Engineer: An exposed glutamate on a strand of the target, UPF0235 protein TEU_07805, sits amid several side chains of a 64-residue minibinder.

Target: MGAKFLKDTKDGALLLIYVQPKAKKNGIEGVDEWRGRLKVRIQAPPVEGKANREVVKFFSKMLGADVEIVGGETSREKTLLIRGLSAEEVRKKLGL

Starting binder: GFSAEKREFEDEDGEEIIYYVFDVEDDDGDKFRLPARSEEQAKRDLGDTKSFKEYKDEYLKVFQ

Predicted complex (target, then binder):
Amino acid sequence: MGAKFLKDTKDGALLLIYVQPKAKKNGIEGVDEWRGRLKVRIQAPPVEGKANREVVKFFSKMLGADVEIVGGETSREKTLLIRGLSAEEVRKKLGL
Amino acid sequence: GFSAEKREFEDEDGEEIIYYVFDVEDDDGDKFRLPARSEEQAKRDLGDTKSFKEYKDEYLKVFQ
């Protein structure tokens, strides 16, 4: 429950991720306990806009919810807002 | 069709971030929603999608 990479807000759940581009396929790699972020492999070239699009597409399909990048648009450390779900609902959907 | 929805998010410092969410179809035919806060972000994140190419002027006018 107390996962550092997920928290509730009035607008939905925040999901803190660390993105590794140039992957062969999209996937959750694991938890970076030090950074408090979910490590995510993204099938996209290391061009900012392409990785962002793949991140949003990957999580919106997985969670069945609107996913918005609200921090770190030009960084590998990104903050996602998941609208309409609680942090607990997101955790369950991610299989964590 | 073209669709844009204005949204707001309050960041950790209490600042209101205003952005727009677009209905997007990519070159693979996948449909999803993508946010952008500026013309620059829209061009960067959406610029090579089928939806952006088809409705380019509409996307850019959102931020004017």

Analyst: Every structure and outcome here comes from computation, not from an experiment. That glutamate is Glu68. The binder's strands cover it and the nearby target Val70 and Leu81, and also reach the target helix carrying Asn52, Arg53, Val56 and Lys57.

Engineer: The first step changes the binder by Leu46→Trp/Thr49→Gln. Helix residue Leu46 grazes target Arg53, and loop residue Thr49 rests against it. Is the variant expected to keep, gain or lose binding?

Analyst: It is predicted to keep it, and the start remains the working design. The pose shifts, and neither new side chain finds a lasting partner.

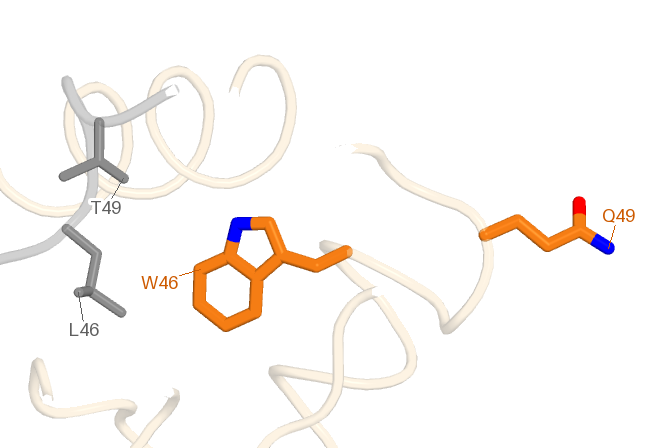
Leu46→Trp/Thr49→Gln, with old side chains gray and new ones orange; target residues, blue elsewhere, are too distant to draw. These views use one predicted model apiece and draw its polar contacts as dashes; the discussion ignores those that don't recur across predictions.

Engineer: Characterise Thr49→Phe/Lys53→Glu. Thr49 meets target Arg53, while the binder's own Lys53, in its second helix, has no regular partner.

Analyst: Predicted neutral, so neither change stays. The pose shifts again, with both new residues unengaged, suggesting that Thr49's contact is dispensable.

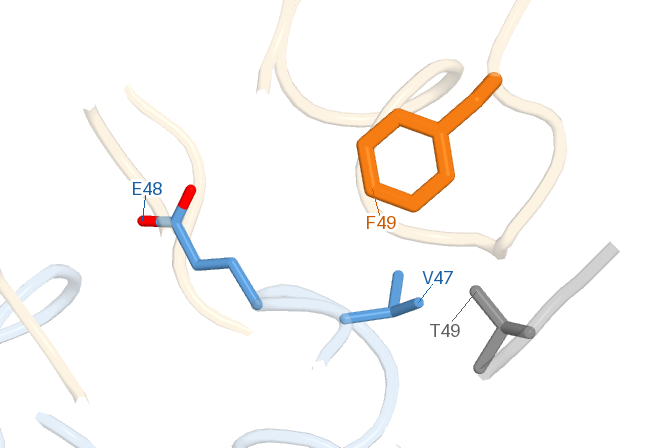
Thr49→Phe with target Val47 and Glu48.

Engineer: Assume Phe9→Leu/Glu10→Lys, on the first strand. Phe9 covers target Leu14, Val70 and Leu81, and Glu10 pairs with target Lys10. Is binding predicted to drop?

Analyst: Yes, it is predicted to drop, and no reliable pose emerges. Putting lysine opposite lysine may replace attraction with repulsion.

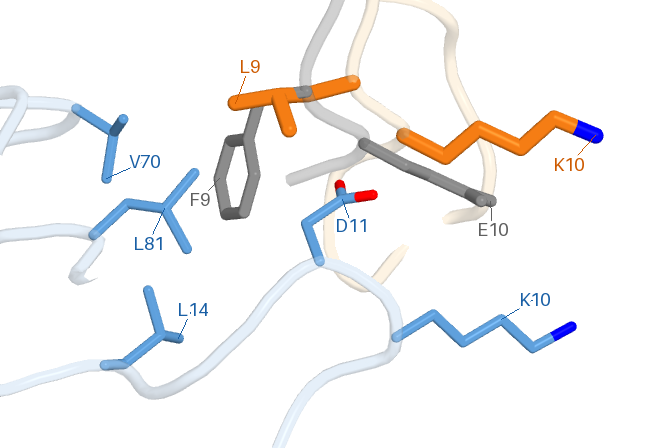
Phe9→Leu/Glu10→Lys with target Lys10, Leu14, Val70 and Leu81.

Engineer: Is weaker binding expected from Arg7→Tyr/Val21→Ala? Arg7 forms salt bridges with target Asp66 and Glu68, and second-strand Val21 leans on Glu68.

Analyst: Yes, weaker binding is predicted, with the placement uncertain. Tyrosine cannot supply the charge that this acidic patch probably prefers.

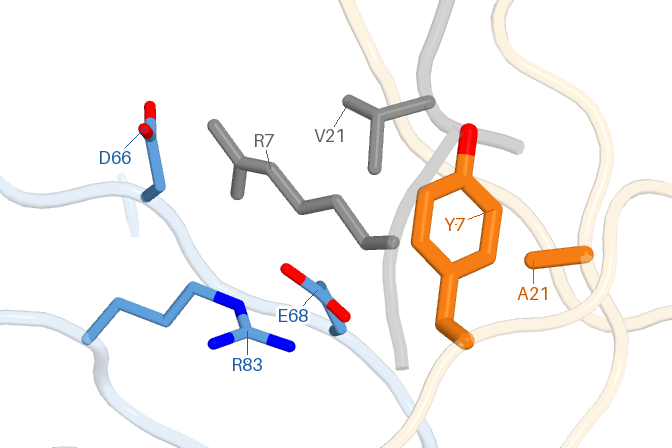
Arg7→Tyr/Val21→Ala with target Asp66, Glu68 and Arg83.

Engineer: Is Phe9→Leu/Arg37→Gln a gain or a loss? Phe9 lies on that hydrophobic patch, and loop residue Arg37 pairs with target Glu73.

Analyst: A large predicted loss, without a dependable pose. Neutral glutamine forfeits the salt bridge, though Leu9 may share responsibility.

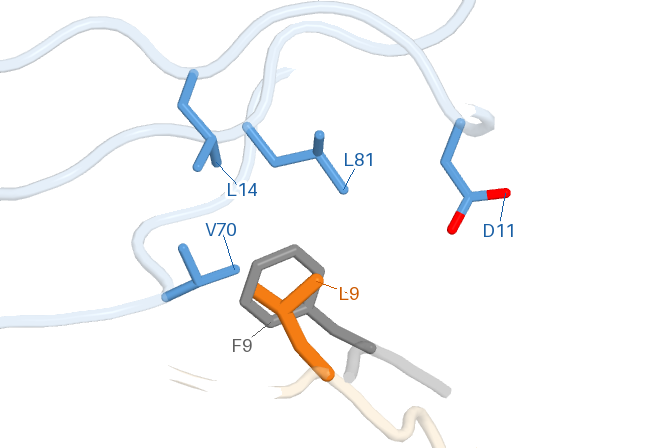
Phe9→Leu with target Leu14, Val70 and Leu81.

Engineer: Is predicted binding enhanced by Phe9→Ala/Arg33→Lys? Phe9's ring is replaced again, and third-strand Arg33 pairs with target Asp66.

Analyst: Yes, enhanced in the prediction, and this becomes the working design. Ala9 only skims the patch, Lys33 touches Asp66 without a salt bridge, and binder Ile17 now reaches target Val70. A small residue at 9 may let the strands settle closer, but neither change is tested alone.

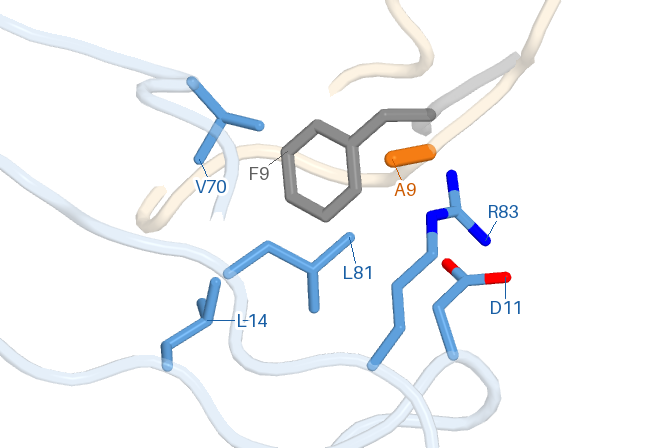
Phe9→Ala with target Leu14, Val70 and Leu81.

Engineer: Next is Glu12→Phe/Asp45→Gln. Loop residue Glu12 now hydrogen-bonds to target Thr79, and helix residue Asp45 to target Asn52 and Arg53. Keep, gain or lose?

Analyst: It is expected to lose binding. Phe12 spreads over target Phe5, Lys7, Leu14, Leu16 and Thr79, and Gln45 retains the hydrogen bonds. Binder Asp48 loses its salt bridge to target Lys50, but the contacts hardly explain the result.

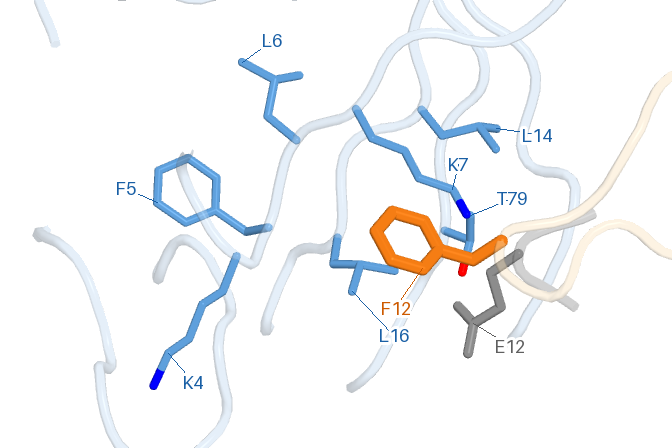
Glu12→Phe with target Phe5, Lys7, Leu14, Leu16 and Thr79.

Engineer: Characterise Asp30→Asn/Leu34→Met, on the third strand. Asp30 pairs with target Lys57 and Lys61, and Leu34 sits against target Arg53 and Val56.

Analyst: Favourable: predicted binding improves, and both changes carry forward. Asn30 gives up the salt bridges, while Met34 adds target Asn52 to leucine's contacts. Flexible methionine may fit the helix surface better.

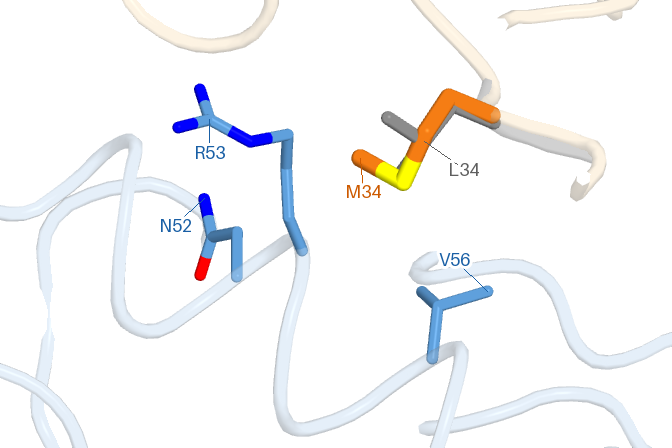
Leu34→Met with target Asn52, Arg53 and Val56.

Engineer: Assume Ala9→Tyr/Asn30→Glu. Ala9 brushes target Asp11, Leu81 and Arg83, and Asn30 brushes target Lys57. Does modelled binding drop?

Analyst: Yes, it is predicted to drop. Tyr9 contacts target Asp11, Val70 and Leu81, and Glu30 restores both lysine salt bridges, but binder Glu12 leaves target Arg37 and Thr79. Bulk at 9 may displace the neighbouring loop.

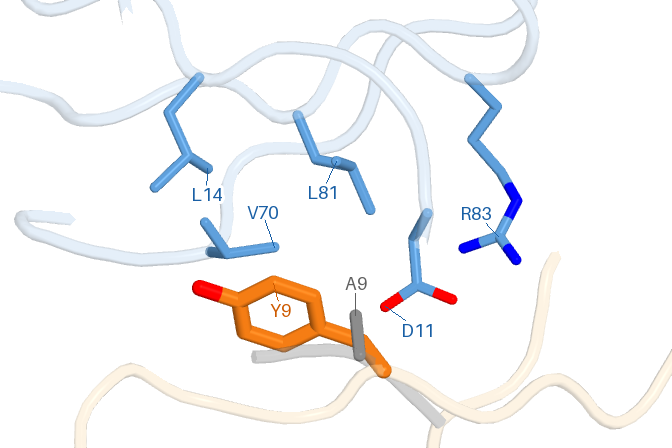
Ala9→Tyr with target Asp11, Val70 and Leu81.

Engineer: Is weaker binding predicted for Glu16→Lys/Arg44→Phe? Second-strand Glu16 just reaches target Lys10, and helix residue Arg44 lies along target Glu48 and Thr74.

Analyst: Yes, much weaker binding is expected. Lys16 has no partner, Phe44 meets target Gly49 and Thr74, and binder Val21 slips off target Glu68. Both changes plausibly spoil the charge match with the surface opposite.

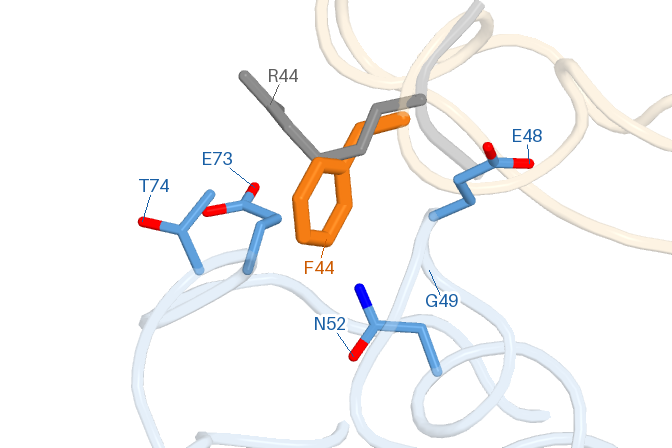
Arg44→Phe with target Glu48, Gly49 and Thr74.

Engineer: Is Arg7→Tyr/Glu10→Asn a gain or a loss? Arg7 bridges target Asp66 and Glu68. Glu10 touches target Lys10 and makes a backbone hydrogen bond to target Asp11.

Analyst: A large loss in the model. Tyr7 contacts only target Arg83, Asn10 keeps just the backbone bond, and binder Tyr19 loses its hydrogen bond to Glu68. Arg7's charge again looks important, though it never changes alone.

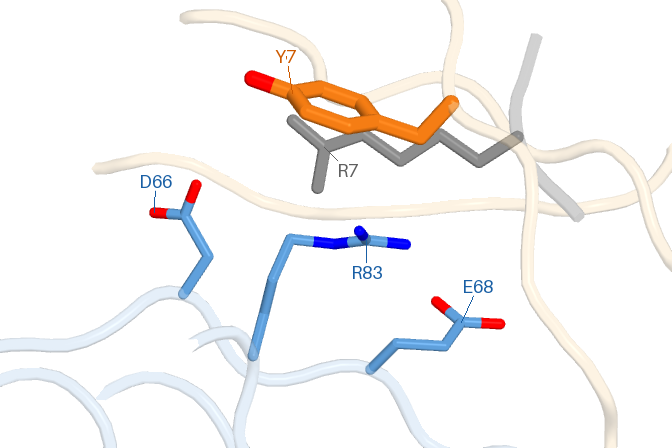
Arg7→Tyr with target Asp66, Glu68 and Arg83.

Engineer: Is computed binding enhanced by Phe32→Gln/Thr49→Tyr? Third-strand Phe32 lies across target Arg53 and Lys57, and Thr49 meets Arg53.

Analyst: No, it is predicted to be greatly diminished, with no trustworthy pose. Position 49 tolerates phenylalanine earlier, so the likelier cause is losing Phe32, whose ring suits those long side chains.

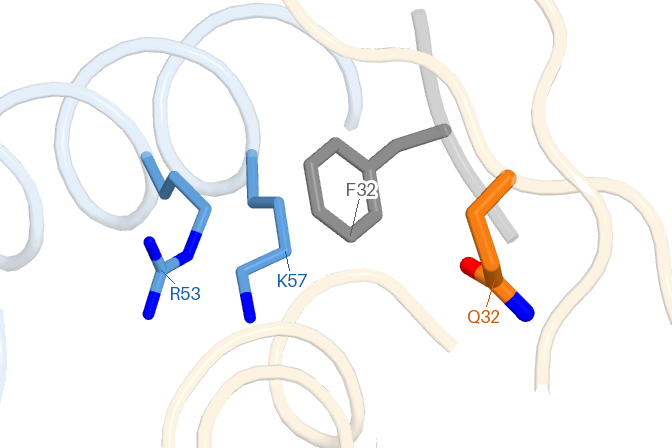
Phe32→Gln with target Arg53 and Lys57, overlaid on the earlier pose.

Engineer: Now Glu12→Ser/Gln41→His. Glu12 bonds to target Arg37 and Thr79, and helix residue Gln41 rests on target Glu73. Keep, gain or lose?

Analyst: It is expected to lose a great deal, and the model cannot place it convincingly. Serine may be too short, or histidine may fit poorly beside Glu73.

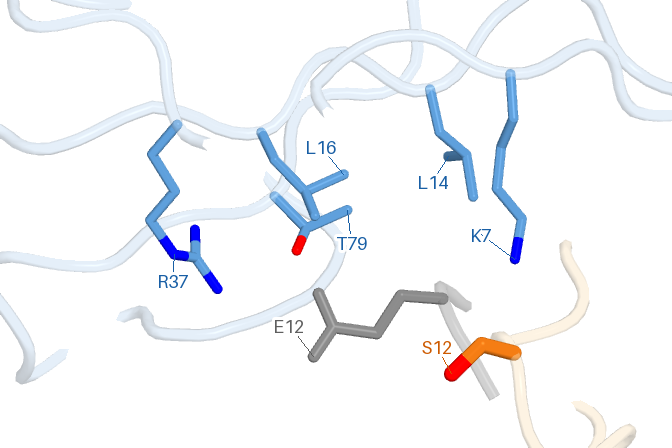
Glu12→Ser with target Arg37 and Thr79, overlaid on the earlier pose.

Engineer: Characterise Glu12→Arg/Pro35→Asn. Glu12 has those same partners, and third-strand Pro35 touches target Glu68.

Analyst: Strongly favourable for predicted binding, so this is the new working design. Arg12 makes a backbone hydrogen bond to target Lys7, despite sitting near the like-charged target Arg37. Asn35 still touches Glu68 and hydrogen-bonds to the backbone of target Ile69. Proline has no donor to offer, so that bond may help anchor the strand.

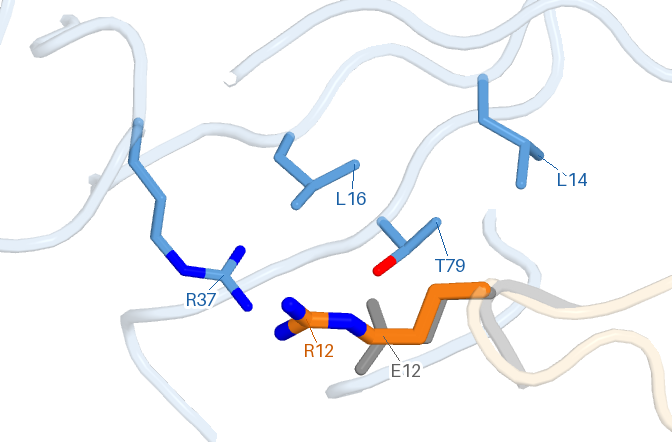
Glu12→Arg with target Leu14, Leu16, Arg37 and Thr79.

Engineer: Assume Glu10→Arg/Leu46→Tyr. Glu10 touches target Lys10 and Asp11, and Leu46 now sits against target Arg53. Is binding expected to drop?

Analyst: Yes, it is predicted to drop. Arg10 keeps the backbone bond to Asp11 but probably repels Lys10, Tyr46 only grazes Arg53, and binder Arg12 loses its backbone bond.

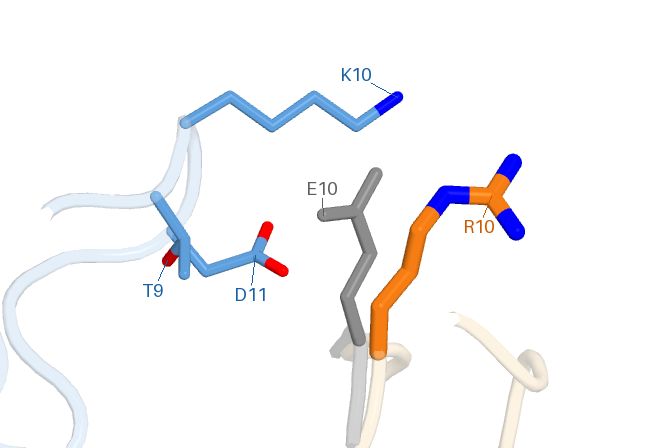
Glu10→Arg with target Thr9, Lys10 and Asp11.

Engineer: Is weaker binding expected from Asn35→Ala/Arg37→Lys? Asn35 contacts target Glu68 and Ile69, and binder Arg37 pairs with target Glu73.

Analyst: Yes, far weaker binding is predicted. Lys37 preserves the salt bridge, whereas Ala35 touches Glu68 but loses the Ile69 bond. That points to asparagine's amide, without proving lysine harmless.

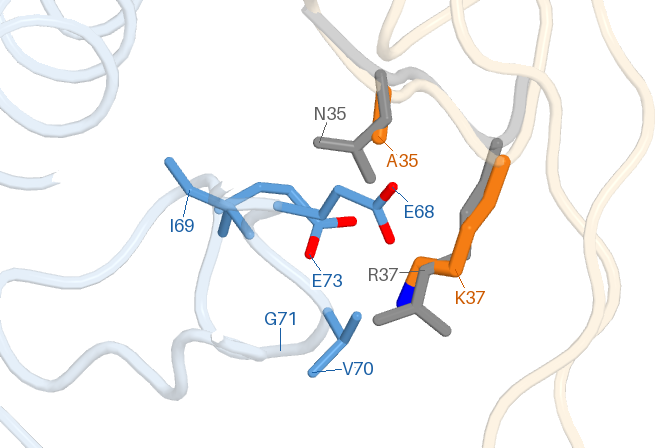
Asn35→Ala/Arg37→Lys with target Glu68, Ile69 and Glu73.

Engineer: Is Asp26→Tyr/Gln41→His a gain or a loss? Second-strand Asp26 pairs with target Lys57, and Gln41 rests on target Glu73.

Analyst: Seemingly a large loss, as modelled, with the pose unresolved. Tyrosine removes the acid facing Lys57, and His41 appears in another steep decline, so either could be responsible.

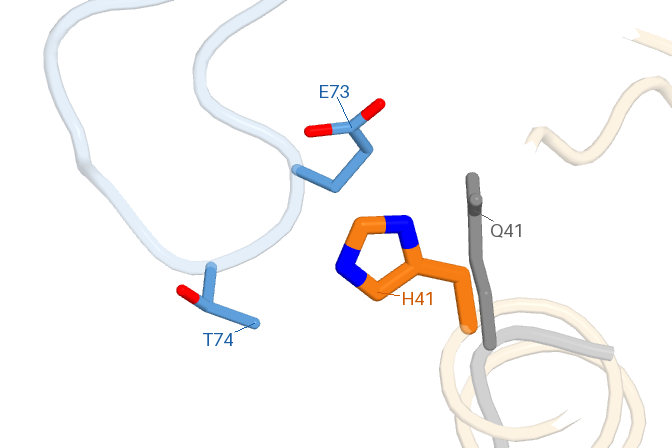
Gln41→His with target Glu73 and Thr74, overlaid on the earlier pose.

Engineer: Is predicted binding enhanced by Tyr19→Arg/Arg44→Trp? Second-strand Tyr19 hydrogen-bonds to target Glu68 and Arg83 and covers target Val70. Arg44 touches target Thr74.

Analyst: No, it is predicted to fall sharply, with no credible placement. Arginine probably cannot replace both tyrosine's ring and its hydroxyl, and an aromatic at 44 again accompanies a loss.

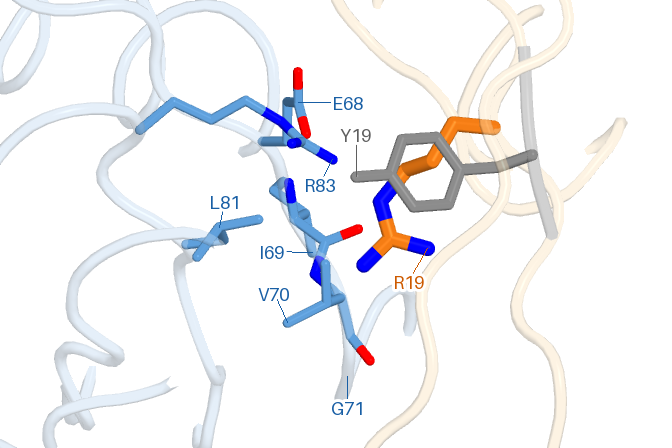
Tyr19→Arg with target Glu68, Val70 and Arg83, overlaid on the earlier pose.

Engineer: Which design comes out best?

Analyst: The one carrying Phe9→Ala/Glu12→Arg/Asp30→Asn/Arg33→Lys/Leu34→Met/Pro35→Asn. It has a confidently modelled interface and is predicted to bind far better than the start.

Its sequence: GFSAEKREAEDRDGEEIIYYVFDVEDDDGNKFKMNARSEEQAKRDLGDTKSFKEYKDEYLKVFQ

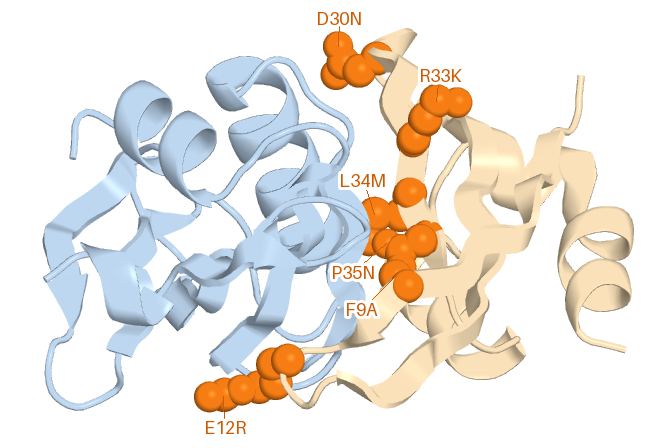
The final complex, target pale blue and binder pale orange, with changed side chains as orange spheres.

Engineer: What does this target want from a binder?

Analyst: The changes come in pairs, so individual preferences are inferences. Along the target's strand, the predictions favor a positive Arg7 facing Asp66 and Glu68, an aromatic hydrogen-bonding Tyr19 over Glu68 and Val70, and an amide at 35 reaching Ile69's backbone. The best design also has a small residue at 9 and arginine at 12.

Against the target's helix, they favor Phe32's ring, a flexible hydrophobic Met34 and an acidic Asp26 near Lys57. They also favor keeping binder Arg37 and Gln41 beside target Glu73.

They disfavor positive charge at binder positions 10 and 16, which face target Lys10, aromatics at 44, and restoring bulk at 9. Larger side chains at 49 bring no predicted benefit, and added contacts or salt bridges do not by themselves mean better predicted binding.